# Design review: a minibinder against THEM4

The target is a bacterial acyl-coenzyme A thioesterase, THEM4.

Target sequence: MKMGDKLKDDGYCFVCGKSNPYGLGLEFKQTDHGVTASFCADRRFQGYKGIVHGGIIAALLDEASVKALLLRGIKAVTAEINLRFKNPLSVNEEAIVNADIVQSHGKLHVIRAEIVNSGSKVIAHSMAKLFRYDE

Starting binder sequence: GKVTAVEYSIDTYDDDGSYIVYLLIEFIIDDPNALDPFYTQMFPDVPEEDLDKVLKEARKIAKEEIKIHTEYYEKNN

Computed backbone of the complex, before any changes:
């Protein structure tokens, strides 16, 4: 059984799944070298009172990195993600997640991602190594 | 902003019978409103017998680039 036969998107991703009523509902748009999506995380996604949970920030960065490849027809899984948290993101604060492909060769794709708020304050950034899998 | 830390990795990945060696350096700066700068270099299509040589080269480059970039950021900020 190939990896592609095991990994299915059923629309329930909590970041972007269109069928998940409990999710963030991000819609990623392709850019010249990656993807972008706007989002606003409500209280359901908080960690400490009024602050978006760091794990949600990580999931957004990871999903954006995967989408940078997926919208280009490349199916990959995240092998490594290194995150740096710069500033907290408040619940209900408008923000943008961006991911850009830094370099690719063979099955390896290296993706830089960031979350910024509406005032261009950096919330977090990541560097991820993703591996294309065969279907 | 001032470089407060430098993190780097040199990783080897198997790619269908040859290897990719990947150097990543991240320069952590004290400016909370700026993305941390980085340096990367990829050595693709490395035969197994050349891995030790390429890893040695990557480490040499890492040392040099850390010095150059740390001096640059401190000079210009």
């Amino acid at each position: 059984m190939k990896m592609g036969d095991k990994l299915k998107d059923d629309g329930y991703c909590f970041v972007c799944g269109k069928s998940n009523p409990y999710g963030l509902g991000l819609e990623f748009k392709q850019t010249d070298h990656g993807v972008t999506a706007s989002f606003c995380a409500d209280r359901r996604f908080q960690g400490y009172k009024g602050i978006v949970h760091g794990g949600i920030i990580a999931a957004l960065l990871d999903e954006a990195s995967v989408k940078a490849l997926l919208l280009r027809g490349i199916k990959a899984v995240t092998a490594e993600i290194n995150l740096r948290f710069k500033n907290p993101l408040s619940v209900n604060e408008e923000a943008i997640v961006n991911a850009d492909i830094v370099q690719s060769h063979g099955k390896l794709h290296v993706i830089r991602a960031e979350i910024v708020n509406s005032g261009s304050k950096v919330i977090a950034h990541s560097m991820a190594k993703l591996f294309r899998y065969d279907e | 902003g001032k470089v407060t830390a430098v993190e780097y990795s040199i990783d080897t990945y198997d790619d269908d019978g040859s290897y990719i060696v990947y150097l990543l350096i991240e320069f952590i700066i004290d400016d909370p409103n700026a993305l941390d700068p980085f340096y990367t270099q990829m050595f693709p299509d490395v035969p197994e017998e050349d891995l030790d040589k390429v890893l040695k080269e990557a480490r040499k480059i890492a040392k040099e680039e850390i010095k150059i970039h740390t001096e640059y950021y401190e000079k210009n900020n």

All structures and outcomes here are computed predictions, not measurements of binding.

## 1. I20F and E26R

With I20F and E26R, the complex is predicted to form about as readily as with the starting binder, which remains the incumbent. On the binder's second strand, F20 rests against target H105 and L108, as isoleucine does, while R26 gains a hydrogen bond to target N82. The salt bridge from binder E7 to target R84 is among the contacts lost, so gains and losses may cancel.

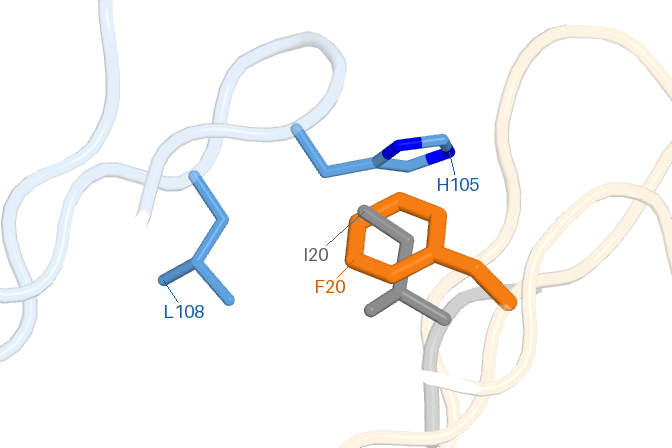
I20F beside target H105 and L108, with the old side chain in gray, the new one in orange and target residues in blue. Only one of the repeated predictions is pictured each time, with dashes for its possible hydrogen bonds; the discussion ignores those that don't recur across predictions.

## 2. P44A

P44A is a roughly neutral change for predicted binding and is not kept. Alanine lies against target H105 just as proline does, suggesting that this loop contact does not need the proline ring.

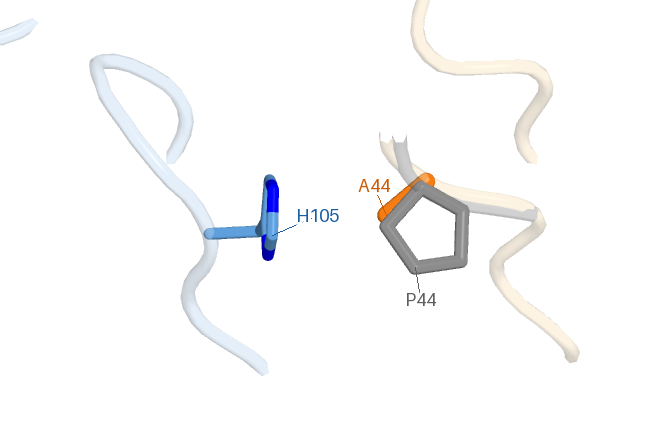
P44A beside target H105.

## 3. M42Q

Predicted binding after M42Q is weaker. On the binder's third strand, methionine lies across target Q103, S104 and H105. Glutamine adds a hydrogen bond to Q103 but no longer covers S104. The new bond may not repay the cost of stripping water from a polar amide, and the incumbent stands.

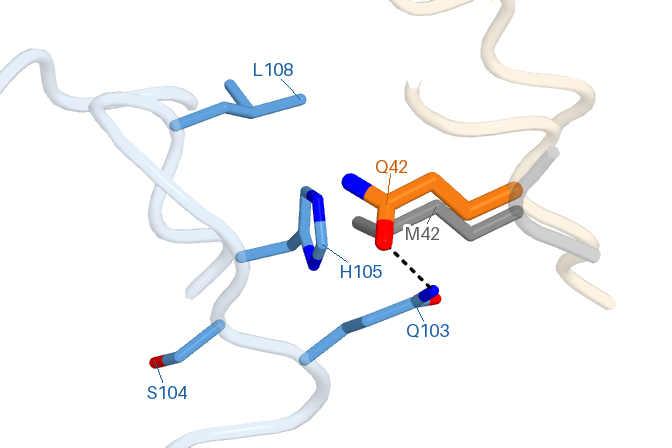
M42Q with target Q103, S104, H105 and L108.

## 4. N33D and L35A

Bearing N33D and L35A, the binder is expected to bind more strongly, and this mutant becomes the incumbent. In the loop after the second strand, N33 only grazes the target, whereas D33 settles against target K121 and forms a backbone hydrogen bond with V122. A35 gives up leucine's packing against target E114, V122 and H125. An acid near lysine and a smaller neighbor may seat the loop better, but neither mutation can be credited alone.

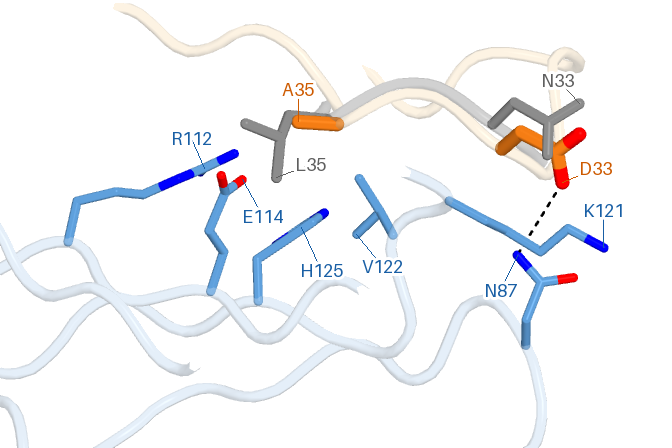
N33D and L35A with target N87, R112, E114, K121, V122 and H125.

## 5. L24A and A35Y

If the incumbent takes L24A and A35Y, the modelled complex forms less readily. A24 loses the second strand's hydrophobic contact with target M127, while Y35 merely brushes target R112 and E114. Binder D33 also loses its backbone bond to target V122. Either the lost packing or a loop displaced by the bulky ring could be responsible.

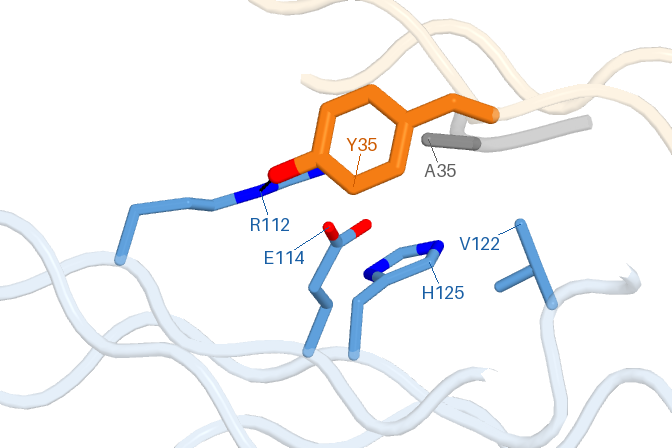
A35Y with target R112, E114, V122 and H125.

## 6. E7Y and I29L

Together, E7Y and I29L are a major setback for predicted binding. In the incumbent, first-strand E7 forms a salt bridge with target R84, and I29 scarcely reaches target K86. The mutant cannot be placed reliably, so its contacts are unknown. Losing the acid is a possible cause, although mutant 1 loses the same bridge at little net cost.

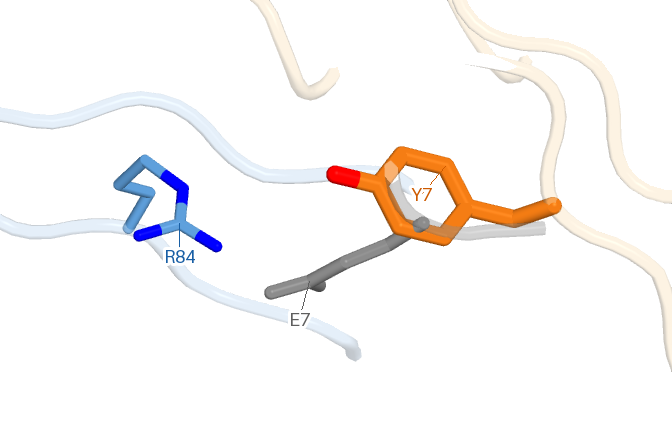
E7Y near target R84, with the mutant overlaid on the incumbent's pose.

## 7. S9A and D11G

Computed binding after S9A and D11G is much weaker. A9 loses a marginal contact with target K129, and G11 removes a salt bridge to that lysine, along with an uneasy approach to target E80. The binder shifts, its Y13 leaving target E80 and L108, and new bridges from binder D15 to target K107 and R132 do not compensate. Glycine may loosen the first strand, though its effect is not isolated.

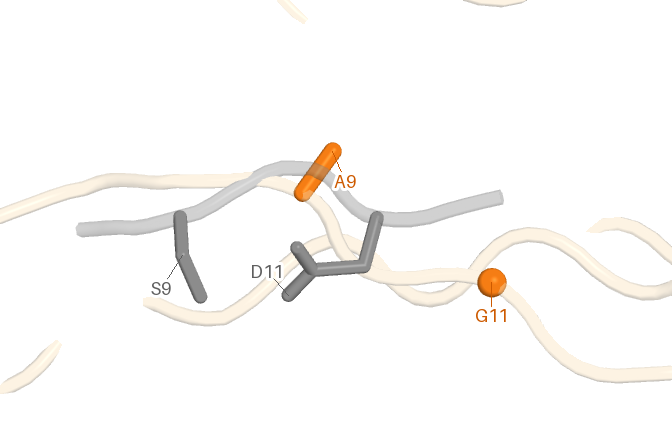
S9A and D11G, with the incumbent overlaid on the mutant's pose and no target residue near enough to draw.

## 8. I29D and A35L

Carrying I29D and A35L, the binder is predicted to bind less strongly. L35 recovers packing against target E114 and V122, while D29, like isoleucine, hardly meets target K86. Target R84 switches its salt bridge from binder E7 to E26. These contacts do not clearly explain the decline.

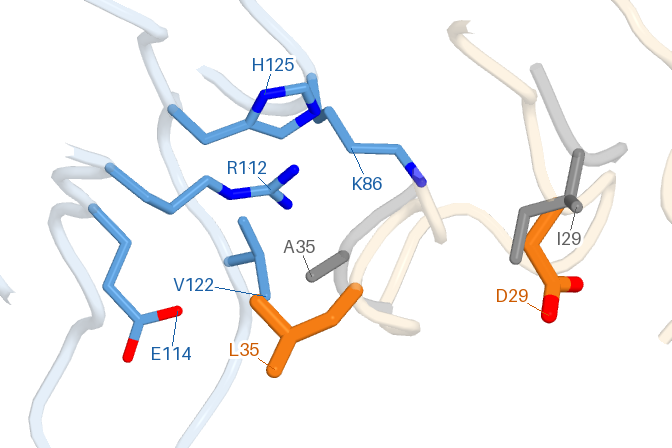
I29D and A35L with target K86, R112, E114, V122 and H125.

## 9. D15R and Q41R

With D15R and Q41R, the complex is expected to form less readily. Binder D15 hydrogen-bonds to the backbone of target K107. Arginine instead lies against K107 and F131, bringing two positive charges together, and on the third strand R41 loses a faint contact with target Q103. Repulsion and the missing hydrogen bond are plausible causes, but Q41R may contribute.

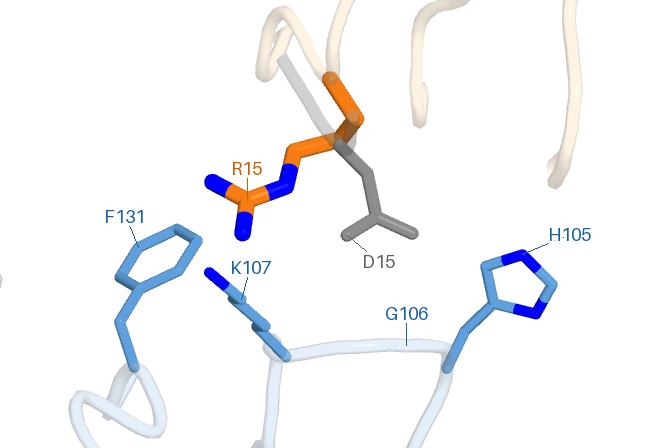
D15R with target H105, G106, K107 and F131.

## 10. F38E

Introduced into the incumbent, F38E is a setback for modelled binding. The third-strand phenylalanine rests on target R112 and M127. Glutamate still touches M127 and forms a salt bridge with R112, but binder D36 loses its backbone bond to that arginine, and binder D11 its bridge to target K129. A broad aromatic face seems to suit this patch better than a matching charge.

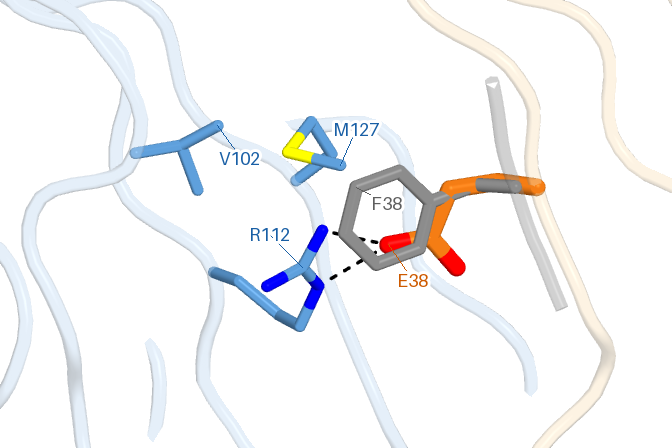
F38E with target V102, R112 and M127.

## 11. D31G and D36Q

Predicted binding after D31G and D36Q is far weaker. In the binder's loop, D36 makes a salt bridge with target K86, a hydrogen bond to H125 and a backbone bond to R112. Q36 retains only packing against H125, and G31 loses the backbone bond to target K86. The loop's polar network largely unravels, perhaps through both lost charge and added flexibility.

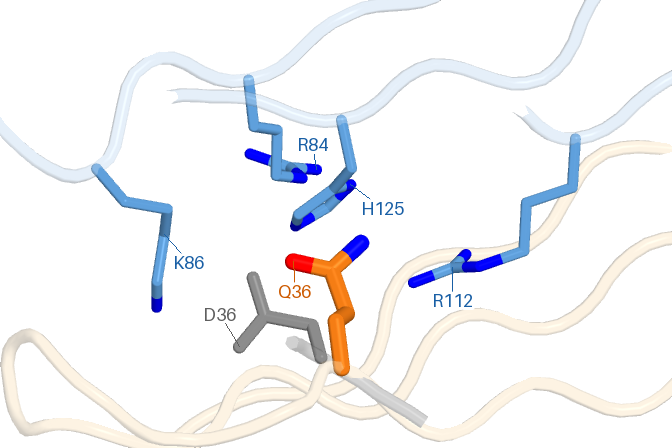
D36Q with target R84, K86, R112 and H125.

## 12. E26D

Bearing E26D, the binder has about the same predicted affinity, so the incumbent stays. Both acids only skim target R112 from the second strand, which presumably leaves little to lose by shortening the side chain.

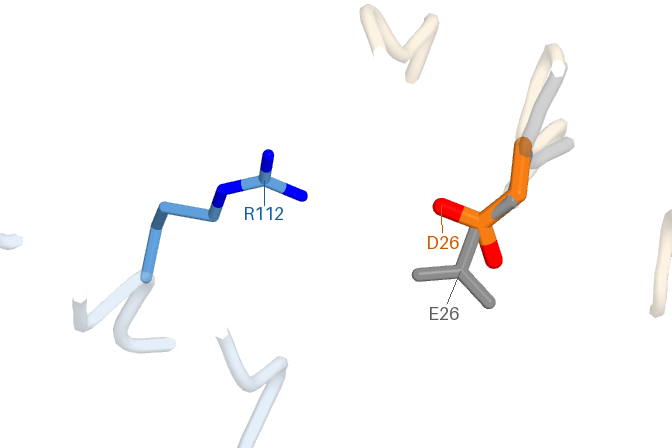
E26D beside target R112.

## 13. D16K

If the binder takes D16K, the modelled complex forms more readily, and this mutant becomes the incumbent. The loop residue trades a salt bridge with target K107 for a slight contact with target E135. Binder D15 now nestles against K107, binder E26 hydrogen-bonds to target N82, and binder Y13 moves its hydrogen bond from target E80 to K129. The benefit may come from these adjustments or from attraction to E135.

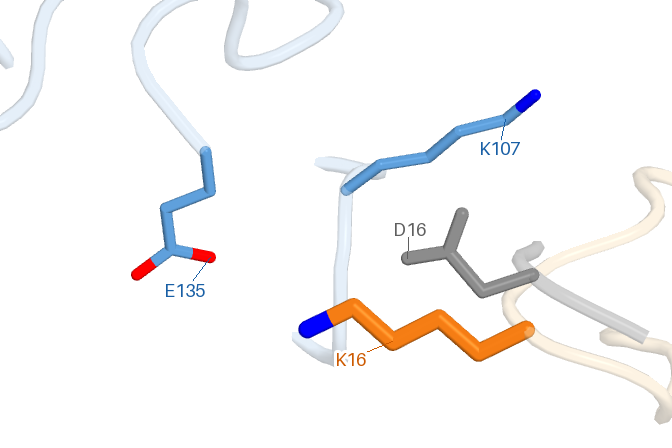
D16K with target K107 and E135.

## 14. T40D and M42L

T40D and M42L together are a large setback for predicted binding. On the incumbent's third strand, T40 lightly touches target V102 and Q103, and M42 rests on Q103 and H105. The mutant has no dependable placement, so contacts cannot explain the result. Aspartate is generally a poor strand former, which could matter here.

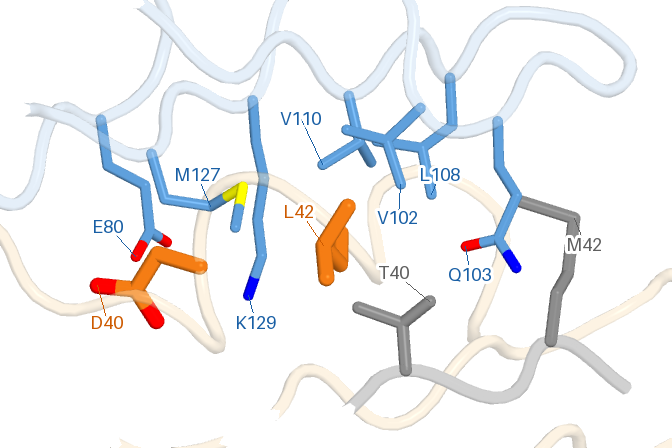
T40D and M42L overlaid on the incumbent's pose, with target E80, V102, Q103, L108, V110, M127 and K129.

## 15. D36E and M42L

Computed binding after D36E and M42L is much weaker, and again the bound arrangement is uncertain. Glutamate keeps the charge of binder D36, but its extra methylene may spoil the fit with target K86, R112 and H125. This mutant alone cannot separate that effect from the change at position 42.

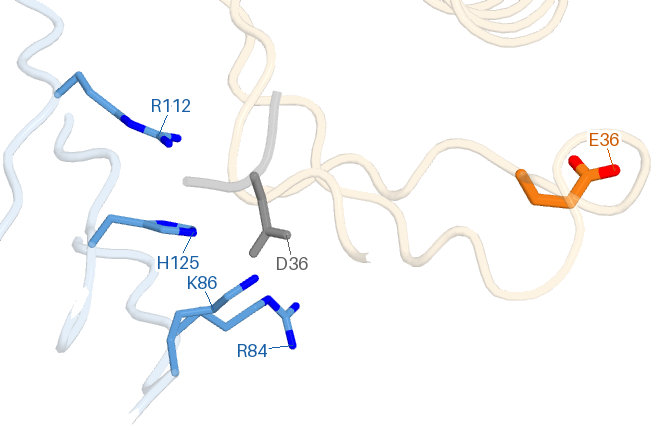
D36E overlaid on the incumbent's pose, with target R84, K86, R112 and H125.

## 16. L24E and M42L

With L24E and M42L, the binder is predicted to bind more strongly, and both mutations are kept. E24 preserves packing against target M127 and takes over the salt bridge to target K129 from binder D11, while binder E26 gains a bridge to target R84. L42 covers target Q103 and H105 as methionine does. Neither mutation is isolated, but leucine is evidently acceptable here, which points to T40D and D36E as the likelier liabilities in mutants 14 and 15.

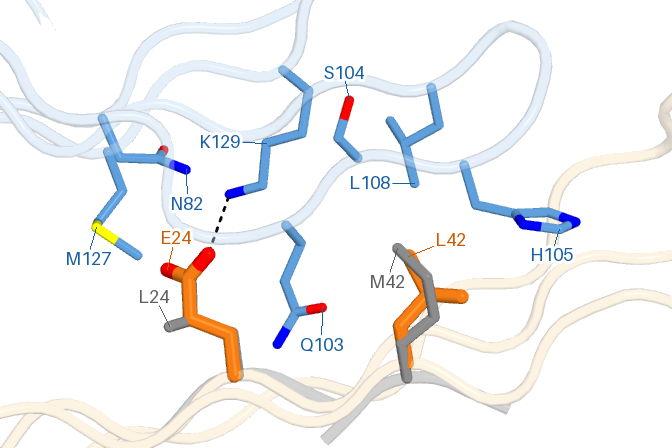
L24E and M42L with target N82, Q103, S104, H105, L108, M127 and K129.

## 17. D15E and A34M

If the incumbent takes D15E and A34M, the complex is expected to form less readily. E15 keeps the hydrogen bond to the backbone of target K107 and adds contact with G106, while M34 keeps alanine's backbone bond to target K86. However, binder D33 loses its hydrogen bonds to target N87 and V122, possibly because its larger neighbor disturbs the loop.

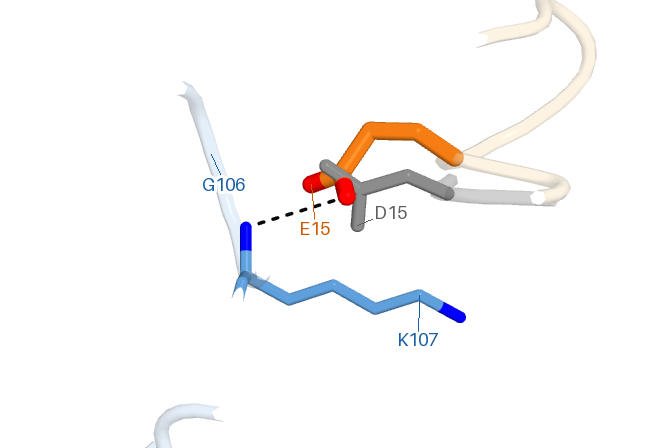
D15E beside target G106 and K107.

## What the predictions favor

Mutant 16 is the best design overall, carrying D16K, L24E, N33D, L35A and M42L. Its interface is confidently modelled, and its predicted binding is far better than that of the starting binder.

Final binder sequence: GKVTAVEYSIDTYDDKGSYIVYLEIEFIIDDPDAADPFYTQLFPDVPEEDLDKVLKEARKIAKEEIKIHTEYYEKNN

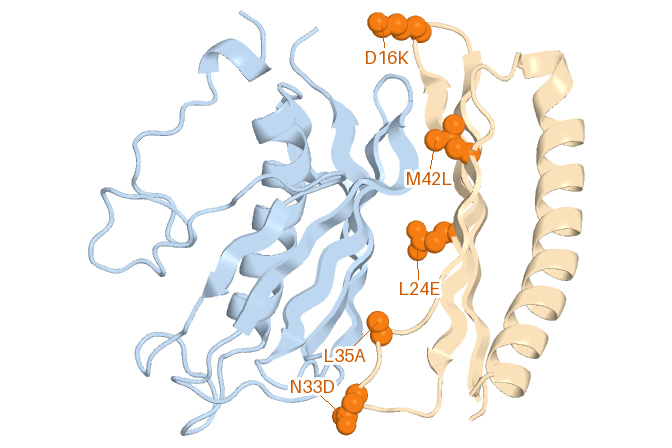
The final complex, with the target in pale blue, the binder in pale orange and side chains that differ from the start as orange spheres.

The predictions favor acids facing the target's basic residues: binder E7 and E26 at R84, E24 at K129, and D36 at K86. Binder D15 engages the backbone of target K107, and next to it lysine is preferred at position 16, where it pairs with target E135 in the final model.

Aromatic and nonpolar side chains supply much of the packing. Binder F38 covers target V102, R112 and M127, and binder Y13, I20 and Y22 lie over the patch around target L108 and V110. Binder position 42 suits methionine or leucine better than glutamine.

The binder's loop from 31 to 36 holds target K86, N87, R112, V122 and H125 through hydrogen bonds, many involving backbone. It fares best with aspartate at 31, 33 and 36 and alanine at 34 and 35.

The predictions argue against trading the F38 ring for an acid. Less certainly, because the evidence comes from paired mutations, they also discourage replacing binder E7 or D36, adding bulk at 34 or 35, and placing glycine at 11 or 31, arginine at 15 or aspartate at 40.